A binder to this site on an HPF1 family protein from an unclassified Okeania has to cover a chemically mixed surface, much of it made of loops. Leucines and aromatic rings lie among charged side chains and exposed backbone, so burying the nonpolar groups risks cutting their polar neighbours off from water. No binder described here has been made or assayed, and all structures and binding effects are predictions.

The target sequence is: MENFADIQSLLKGYYNVDFPTSIFQLADFLQNYPEEELKIDLGTVRVSPSGLLSLILNPKLLTENFKKLALLHFRYYRDLPEFFTYLHGDCDGLHWGLLLDDPSVGFRGAASYYNNDGDEITVYSSIFSALIDRCKEELEYCDECLVDFPEDEDEDYLETKSIINRIINRFLERIQDYIGKNSIEIVEN

The starting design, a 66-residue minibinder, is: MLTFEQWVEIVRRELKAFGIDLPDEVIEEVLENWIYTGYEDEEDEDEFFIYLILNIVEIFRRFGLA

Structure prediction before any mutation:
Amino acid sequence: MENFADIQSLLKGYYNVDFPTSIFQLADFLQNYPEEELKIDLGTVRVSPSGLLSLILNPKLLTENFKKLALLHFRYYRDLPEFFTYLHGDCDGLHWGLLLDDPSVGFRGAASYYNNDGDEITVYSSIFSALIDRCKEELEYCDECLVDFPEDEDEDYLETKSIINRIINRFLERIQDYIGKNSIEIVEN
Amino acid sequence: MLTFEQWVEIVRRELKAFGIDLPDEVIEEVLENWIYTGYEDEEDEDEFFIYLILNIVEIFRRFGLA
């Protein structure tokens, strides 16, 4: 575990915000994930660390010159001021952020939306709820393809979907294990 | 149609009017990232411009350092 207390202090100096323990728990989970599998697993659920999470994972980006940029870093066109991006998807401007209303109040949770479609913001009780939901959505998509096109069941297609299913379930199991080890509370929906 | 350099100057000037003094390098990076993340409608330059400036001003009001 990196020195997240020092990183939190540094971020407080740049953002004037106390970020929740959960973003550092996500960073800890990712930093201790097997490196070659992490790229595959994140890619399979089509997410990438960005914004705030990227800074926590690579704190040498937090230079003196970054101070004026920090509040404007990695914002999507439609982001509300209280939205701090930490993951992005691969289509239609899908991304996830932390919601802050007031520096002294703390978080209201995590959220996601499709910047390019102008869709309603989806709110999650936690960062880990949002990640679990993304994994489940990708599993459902994988299963729906098999049901909707049974005549396209060539061996290569079925093998690819089986591999994807296994990878996502592995990722989910590791997320759930981390949640259990760290007594992280998850509220369904 | 405005050039990228013209956008940087407009953003710098308007932010200064709100008391926000940013180096050109920062403004350039913000504009590049914002264009990359989904600005699509050049016919709405006034709306684009107003929205960007007010959003930046509000961010600095809520979370800004002195």
């Amino acid at each position: 575990m990196e020195n997240f207390a020092d990183i939190q202090s540094l971020l407080k100096g740049y953002y004037n915000v106390d970020f929740p323990t959960s973003i550092f728990q996500l960073a800890d989970f990712l930093q201790n994930y097997p490196e070659e599998e992490l790229k595959i697993d994140l890619g399979t659920v089509r997410v990438s660390p960005s914004g705030l999470l990227s800074l926590i994972l690579n704190p040498k980006l937090l230079t003196e010159n970054f101070k004026k940029l920090a509040l404007l870093h990695f914002r999507y066109y439609r982001d509300l001021p209280e939205f701090f991006t930490y993951l992005h998807g691969d289509c239609d401007g899908l991304h996830w952020g932390l919601l802050l209303d007031d520096p002294s109040v703390g978080f209201r949770g995590a959220a996601s939306y499709y910047n390019n479609d102008g869709d309603e913001i989806t709110v999650y009780s936690s960062i880990f709820s949002a990640l679990i939901d993304r994994c489940k959505e990708e599993l459902e998509y994988c299963d729906e393809c098999l049901v909707d096109f049974p005549e396209d069941e060539d061996e290569d297609y079925l093998e690819t979907k089986s591999i994807i299913n296994r990878i996502i379930n592995r990722f989910l199991e590791r997320i759930q294990d981390y949640i259990g080890k760290n007594s992280i509370e998850i509220v369904e929906n | 149609m405005l050039t990228f350099e013209q956008w940087v100057e407009i953003v710098r000037r308007e932010l200064k009017a709100f008391g926000i003094d940013l180096p050109d390098e920062v403004i350039e990076e913000v504009l590049e990232n914002w264009i990359y993340t989904g600005y699509e409608d050049e016919e709405d330059e006034d709306e684009f411009f107003i929205y960007l400036i007010l959003n930046i001003v509000e961010i600095f009001r809520r979370f800004g350092l002195a």

The binder's second helix and the loop before it run along target residues K68 to Y77, while its third helix reaches from L72 to P81, F84 and L100. Each mutant is built on and compared with the template, meaning the best design so far. Changes always refer to binder residues.

## Mutant 1: E29D and R62F

E29, in the second helix, packs against target L69, and R62, in the third, forms a salt bridge with target E82. With E29D and R62F, predicted affinity is essentially unchanged, so the starting design remains the template. The shorter D29 only grazes L69, while F62 lies against target P81, E82, L100 and P103. New nonpolar contact may offset the lost charge pair and packing, although the changes cannot be weighed separately.

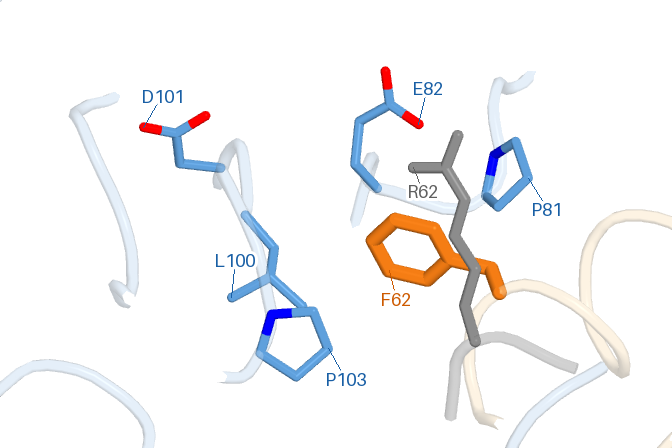
R62F near target P81, E82, L100, D101 and P103, with the old side chain gray, the new one orange and target residues blue. These views use one predicted model apiece and draw its polar contacts as dashes; a bond that most other predictions lack is treated as absent in the text.

## Mutant 2: F60Y and F63Y

In the third helix, F60 rests on target L71 and L72, and F63 on target V17, L71, F84, L100 and P103. F60Y and F63Y add a hydroxyl to each ring. This mutant outperforms the starting design in silico and becomes the template. Most of the packing survives. Y60 now hydrogen-bonds to the backbone of target K68 and Y63 to that of L100, while the backbone of Y63 bonds to target N16. Tyrosine probably suits nonpolar patches bordered by exposed backbone, though either change could account for the gain.

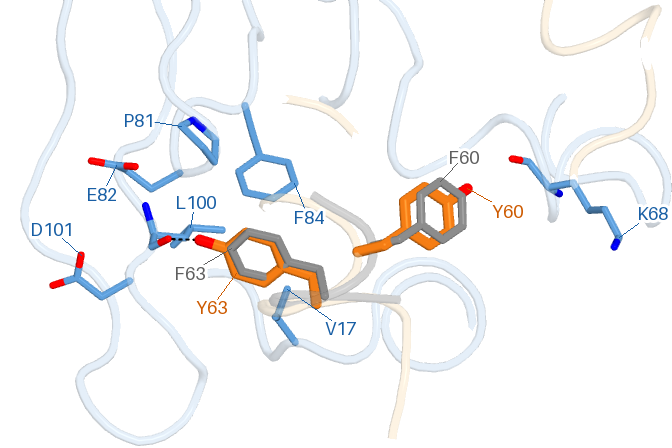
F60Y and F63Y with target V17, K68, P81, E82, F84, L100 and D101.

## Mutant 3: P23R

P23, in the loop before the second helix, packs against target K68. P23R ranks worse than the template and is not kept. The arginine gives up that packing and merely brushes target N65. Proline's ring may both stiffen the loop and provide a compact surface for the lysine, whereas arginine is flexible and brings a like charge.

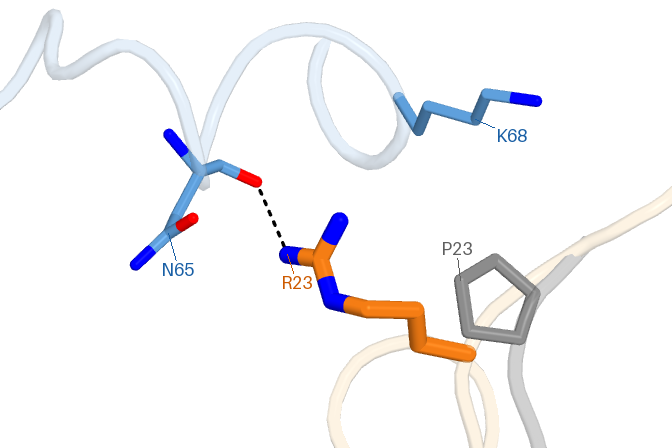
P23R beside target N65 and K68.

## Mutant 4: R62H

In the template, R62 touches target P81 and pairs with E82. R62H makes no appreciable difference to predicted affinity, and the template stays. Histidine retains the P81 contact without the salt bridge, which suggests that the charge pair is dispensable. Neighbouring contacts also shift, with binder Y63 gaining packing and a hydrogen bond at target P81 but losing V17.

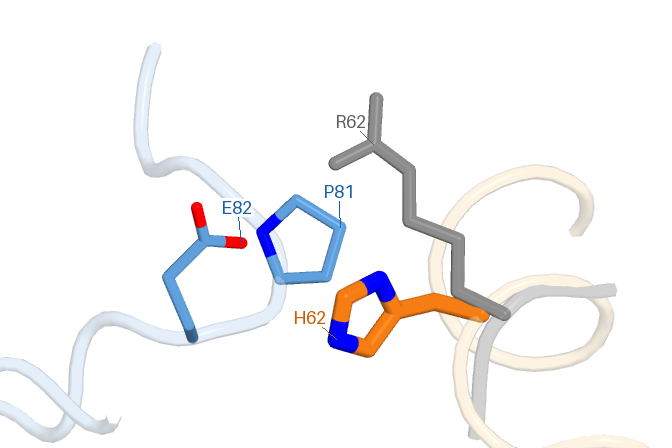
R62H with target P81 and E82, the old binder superimposed on the new pose.

## Mutant 5: E58D and I59L

E58 lies against target P81, and the adjacent I59 packs among target L71, L72, R75 and P81. E58D shortens the acid, and I59L moves a branch in the side chain. Predicted affinity is lower, and the mutant is set aside. The complex is not modelled reliably enough to assign new contacts. Since both changes preserve chemical character, shape or reach probably matters at one of these positions at least.

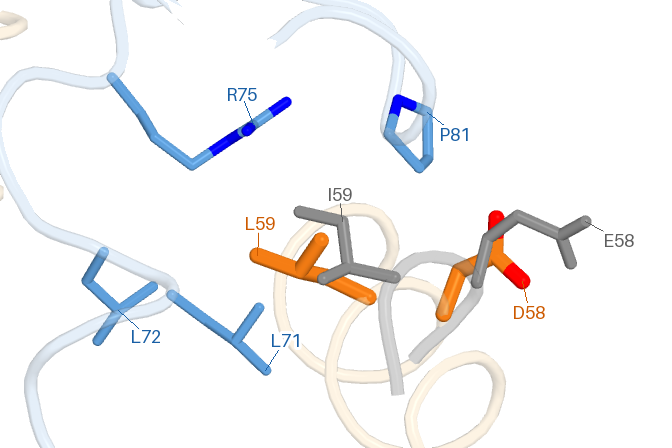
E58D and I59L with target L71, L72, R75 and P81.

## Mutant 6: D21P and L22T

These loop residues both meet target K68, D21 through a backbone hydrogen bond and L22 through packing. The combination of D21P and L22T underperforms by a wide margin in silico and is dropped. Its position on the target is uncertain. Proline restricts the backbone and threonine offers less nonpolar surface than leucine, so either might spoil the loop's fit around the lysine.

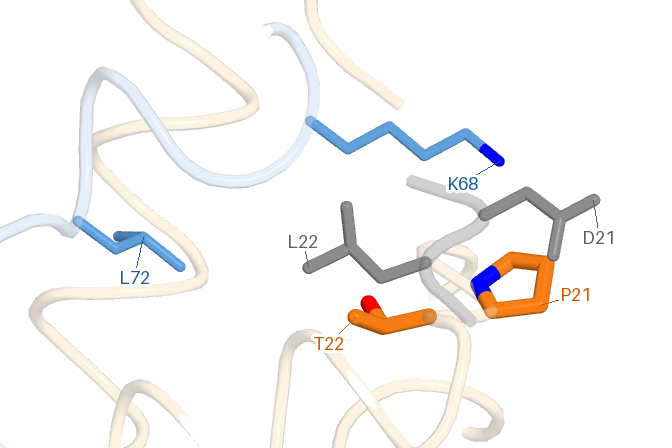
D21P and L22T near target K68 and L72.

## Mutant 7: D21E and N33K

D21E lengthens the residue whose backbone bonds to target K68. N33K alters a second-helix residue that, in the template, only skims target F74 and R75. The mutant ranks far worse and is discarded, with no dependable model of its interface. Lysine would put positive charge near R75, and glutamate might favor a different loop conformation, but neither explanation is tested alone.

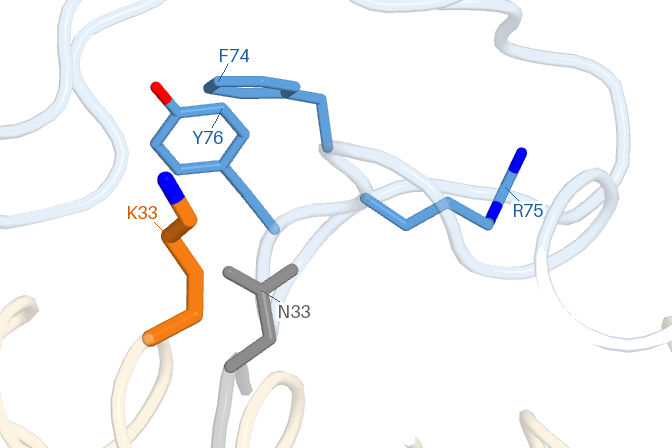
N33K with target F74, R75 and Y76.

## Mutant 8: I56P

I56 sits within the third helix and packs against target L72. Predicted affinity is much lower for I56P, so the template is retained. No binding geometry emerges with confidence. Proline lacks the amide hydrogen needed for helical hydrogen bonding, and it probably distorts a helix that carries much of the interface.

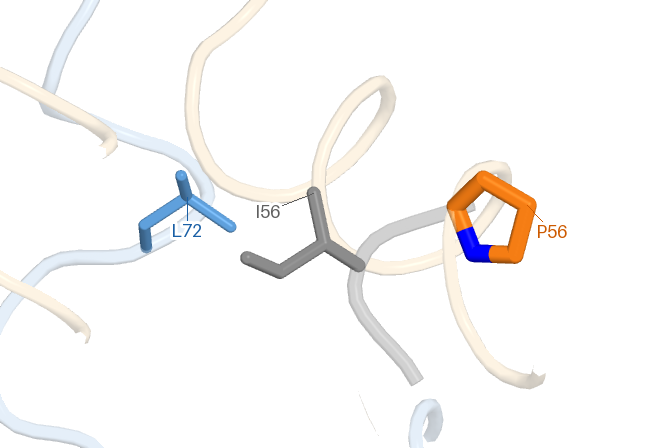
I56P and target L72, with the mutant superimposed on the template's pose.

## Mutant 9: D21E and I59E

D21E, at the backbone contact with target K68, is now paired with I59E, which replaces the isoleucine among target L71, L72, R75 and P81. This pair also ranks far below the template and is not adopted. Its contacts cannot be placed reliably. Burying a carboxylate in largely nonpolar surroundings should be costly, even with R75 nearby, although D21E may contribute to the loss.

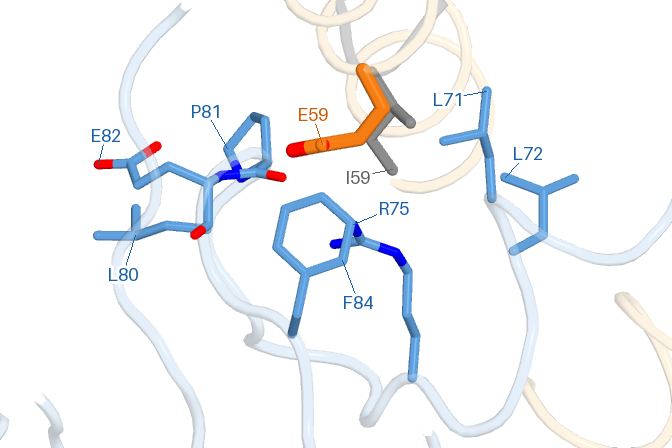
I59E with target L71, L72, R75, L80, P81, E82 and F84, the mutant overlaid on the template's pose.

## Mutant 10: W34D and I56W

In the template, W34 of the second helix packs against target R75 and hydrogen-bonds to its backbone, while I56 touches target L72. With W34D and I56W the design underperforms in silico, and neither change is kept. The modelled arrangement is too uncertain to read. Aspartate removes a broad ring and its hydrogen-bond donor, and tryptophan may be too bulky beside L72.

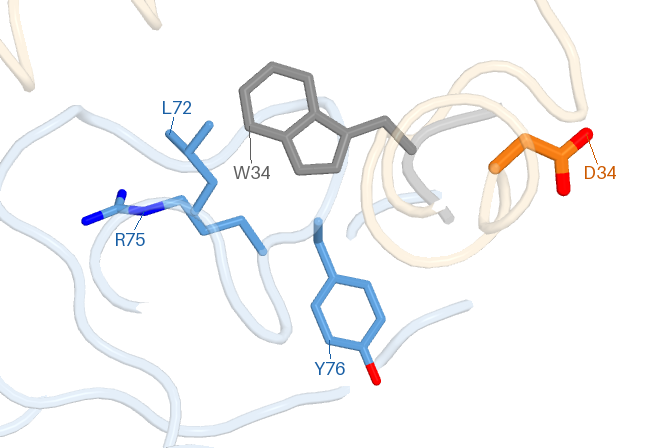
W34D with target L72, R75 and Y76, the mutant overlaid on the template's pose.

## Mutant 11: T37S and E58R

T37, in the second helix, packs against target Y76 and bonds through its backbone to target N115, while E58 touches target P81. T37S removes a methyl group and E58R reverses a charge. Predicted affinity is lower, leaving the template in place. Without a trustworthy model of the complex, weaker packing on Y76 and altered electrostatics both remain possible causes.

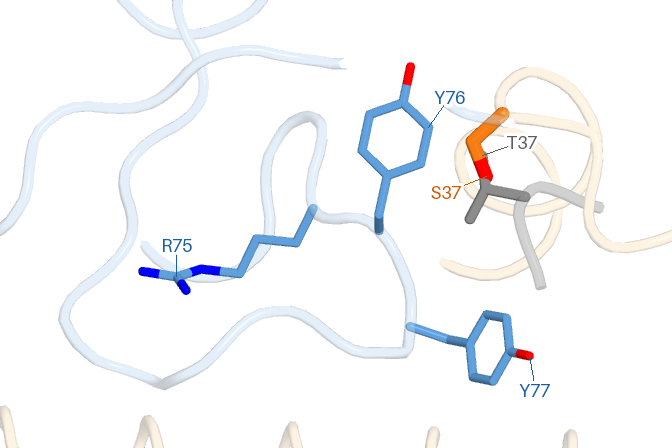
T37S beside target R75, Y76 and Y77.

## Mutant 12: V26A and I59Q

V26, in the second helix, contacts target K68 and L69, and I59 occupies the patch formed by target L71, L72, R75 and P81. Together, V26A and I59Q rank much worse and are abandoned. No new contacts can be assigned with assurance. Both changes remove nonpolar surface, and glutamine, though uncharged, would need hydrogen-bond partners that this patch may not supply.

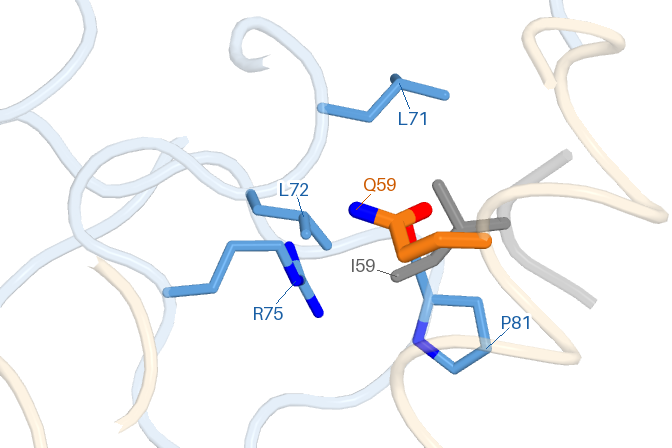
I59Q among target L71, L72, R75 and P81.

## Mutant 13: N33M

N33 makes only glancing contact with target F74 and R75. Predicted affinity is higher with N33M, and this mutant becomes the template. Methionine packs against F74, R75 and Y76. Its flexible, nonpolar chain seems suited to the aromatic rings and the aliphatic part of the arginine. Lysine has similar reach but adds a charge, which may help explain the different outcome of mutant 7.

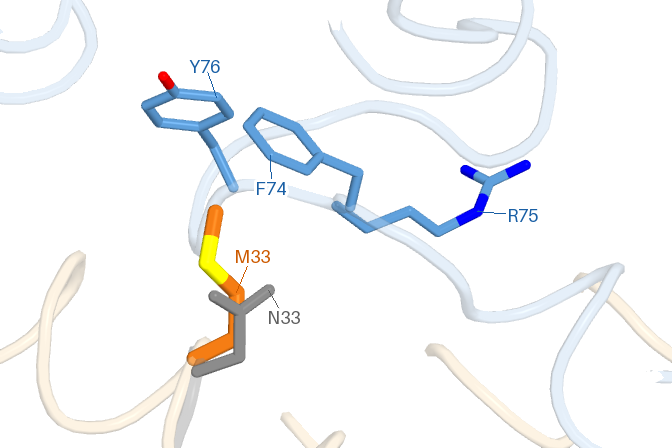
N33M with target F74, R75 and Y76.

## Mutant 14: V30M and E58Q

V30, in the second helix, rests on target L72, and E58 on target P81. A mutant carrying V30M and E58Q heavily underperforms the new template in silico and is not retained. How it would sit on the target is unresolved. Methionine may crowd a space that valine already fills, but the loss of charge at position 58 could also matter.

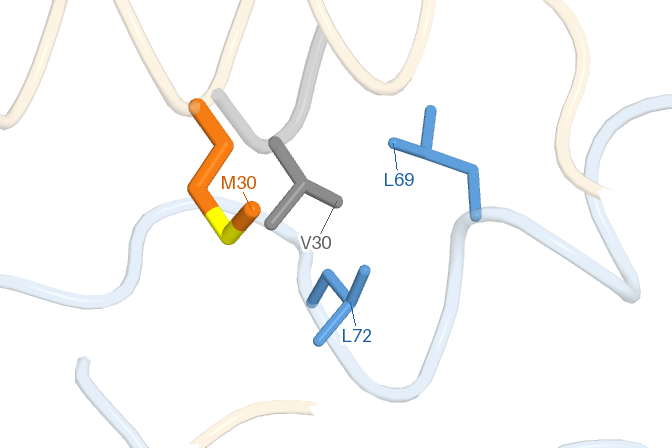
V30M near target L69 and L72.

## Mutant 15: Y39D and R62Y

Y39, in the loop after the second helix, has no persistent target contact. R62 here touches target P81 and forms salt bridges with E82 and D101. The mutant with Y39D and R62Y ranks better and takes over as the template. D39 also makes no steady contact, while Y62 packs against P81 and E82. Binder Y63 gains packing on target L100 and a hydrogen bond to the P81 backbone, whereas Y60 loses its bond to target K68. The tyrosine may help seat this end of the helix. However, the earlier mutants with phenylalanine or histidine here brought no gain, so a ring alone seems insufficient, and Y39D may act indirectly.

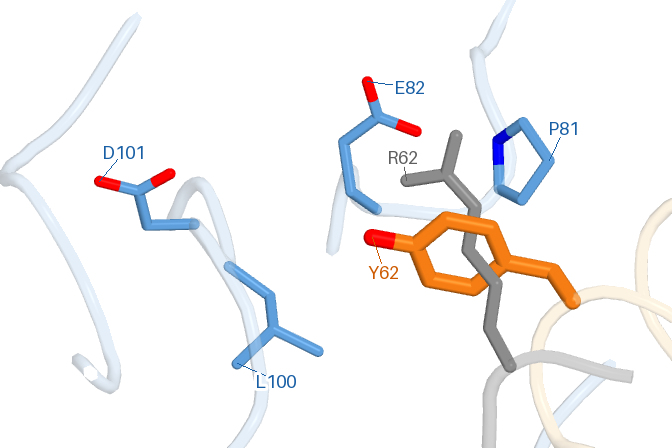
R62Y with target P81, E82, L100 and D101.

## Mutant 16: G38L

G38, in the loop just beyond the second helix, scarcely reaches target Y77. G38L has lower predicted affinity and is not carried forward. Leucine does pack against Y77, so the contacts do not explain the loss. The loop may need a backbone conformation that glycine adopts more easily.

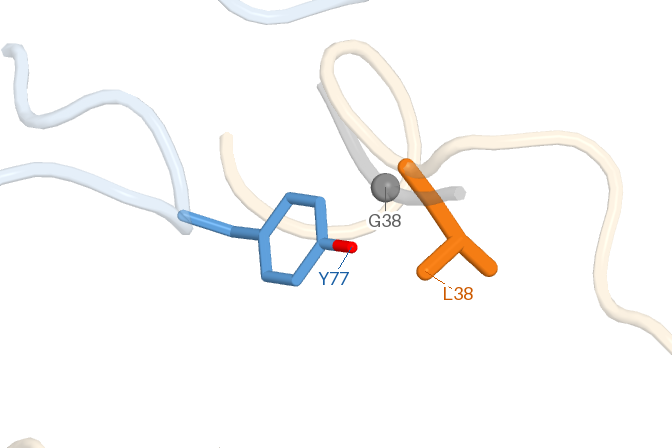
G38L beside target Y77.

## Mutant 17: G38L and E58R

G38L, at the edge of target Y77, is combined with E58R, which replaces the glutamate lying against target P81. The pair ranks worse, and the template stands. L38 packs on Y77, R58 keeps the P81 contact, and binder Y51 also comes to touch Y77. Because G38L underperforms alone, the result says little about arginine except that it does not rescue the design.

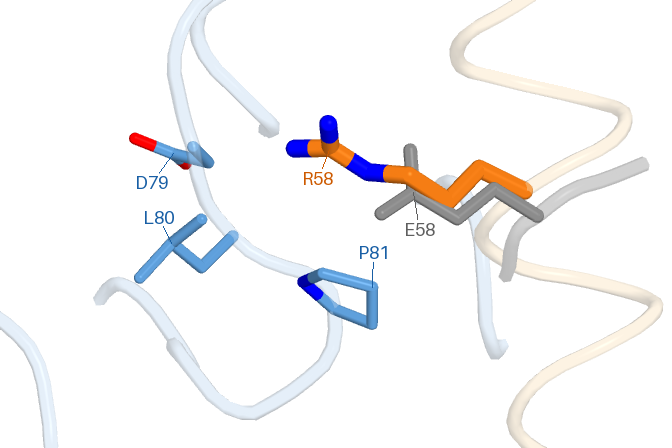
E58R with target D79, L80 and P81.

## Mutant 18: W7L and R12K

W7 and R12 belong to the first helix, and neither has lasting contact with the target. With W7L and R12K, the design performs about as well as the template in silico and does not replace it. The new side chains likewise make no steady contact, which probably explains the indifference.

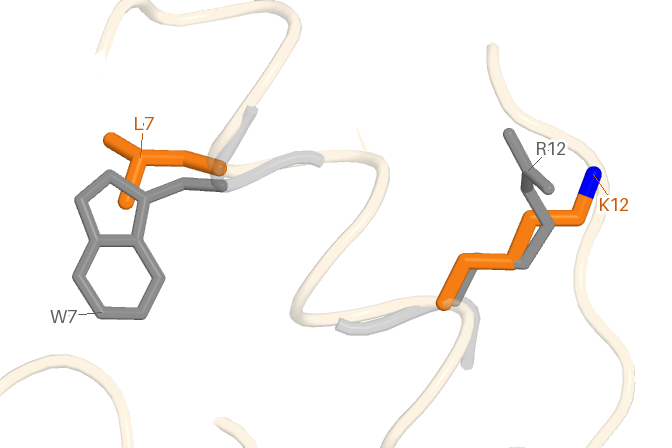
W7L and R12K, with no target residue close enough to be drawn.

## The resulting design

The best design is mutant 15, which carries N33M, Y39D, F60Y, R62Y and F63Y. Its predicted affinity is far higher than that of the starting design, and its interface is modelled with confidence.

Its sequence is: MLTFEQWVEIVRRELKAFGIDLPDEVIEEVLEMWIYTGDEDEEDEDEFFIYLILNIVEIYRYYGLA

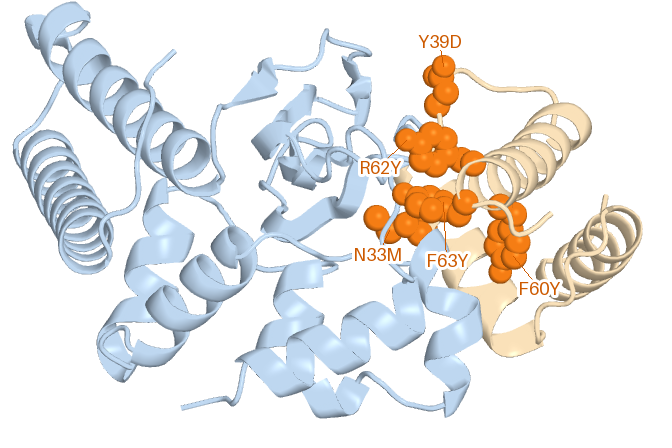
The final complex, with the target pale blue, the binder pale orange and side chains that differ from the start shown as orange spheres.

The predictions favor a close-fitting nonpolar centre, with binder V30, I56, I59 and Y60 gathered around target L72. At one edge, the binder's D21–P23 loop and V26 meet target K68. Along the target's F74–Y77 loop, binder M33, W34, T37 and F48 provide packing, and methionine at 33 is the only gain traced to a single change. Tyrosines are favored at 60, 62 and 63, although each arrives with another change. Y63 illustrates the chemistry, covering target L71, F84 and L100 while hydrogen-bonding to the P81 backbone. A salt bridge to target E82 appears unnecessary.

The clearest things to avoid are proline at binder position 56, arginine in place of P23 and leucine in place of G38. Paired changes argue more tentatively against polar residues at 59, extra bulk at 30 or 56, smaller residues at 26, 34 or 37, and alterations at 21, 22 or 58. Overall, the models favor nonpolar side chains sized to the surface, with hydroxyls where target backbone is exposed, on a binder whose helices and loops keep their shape.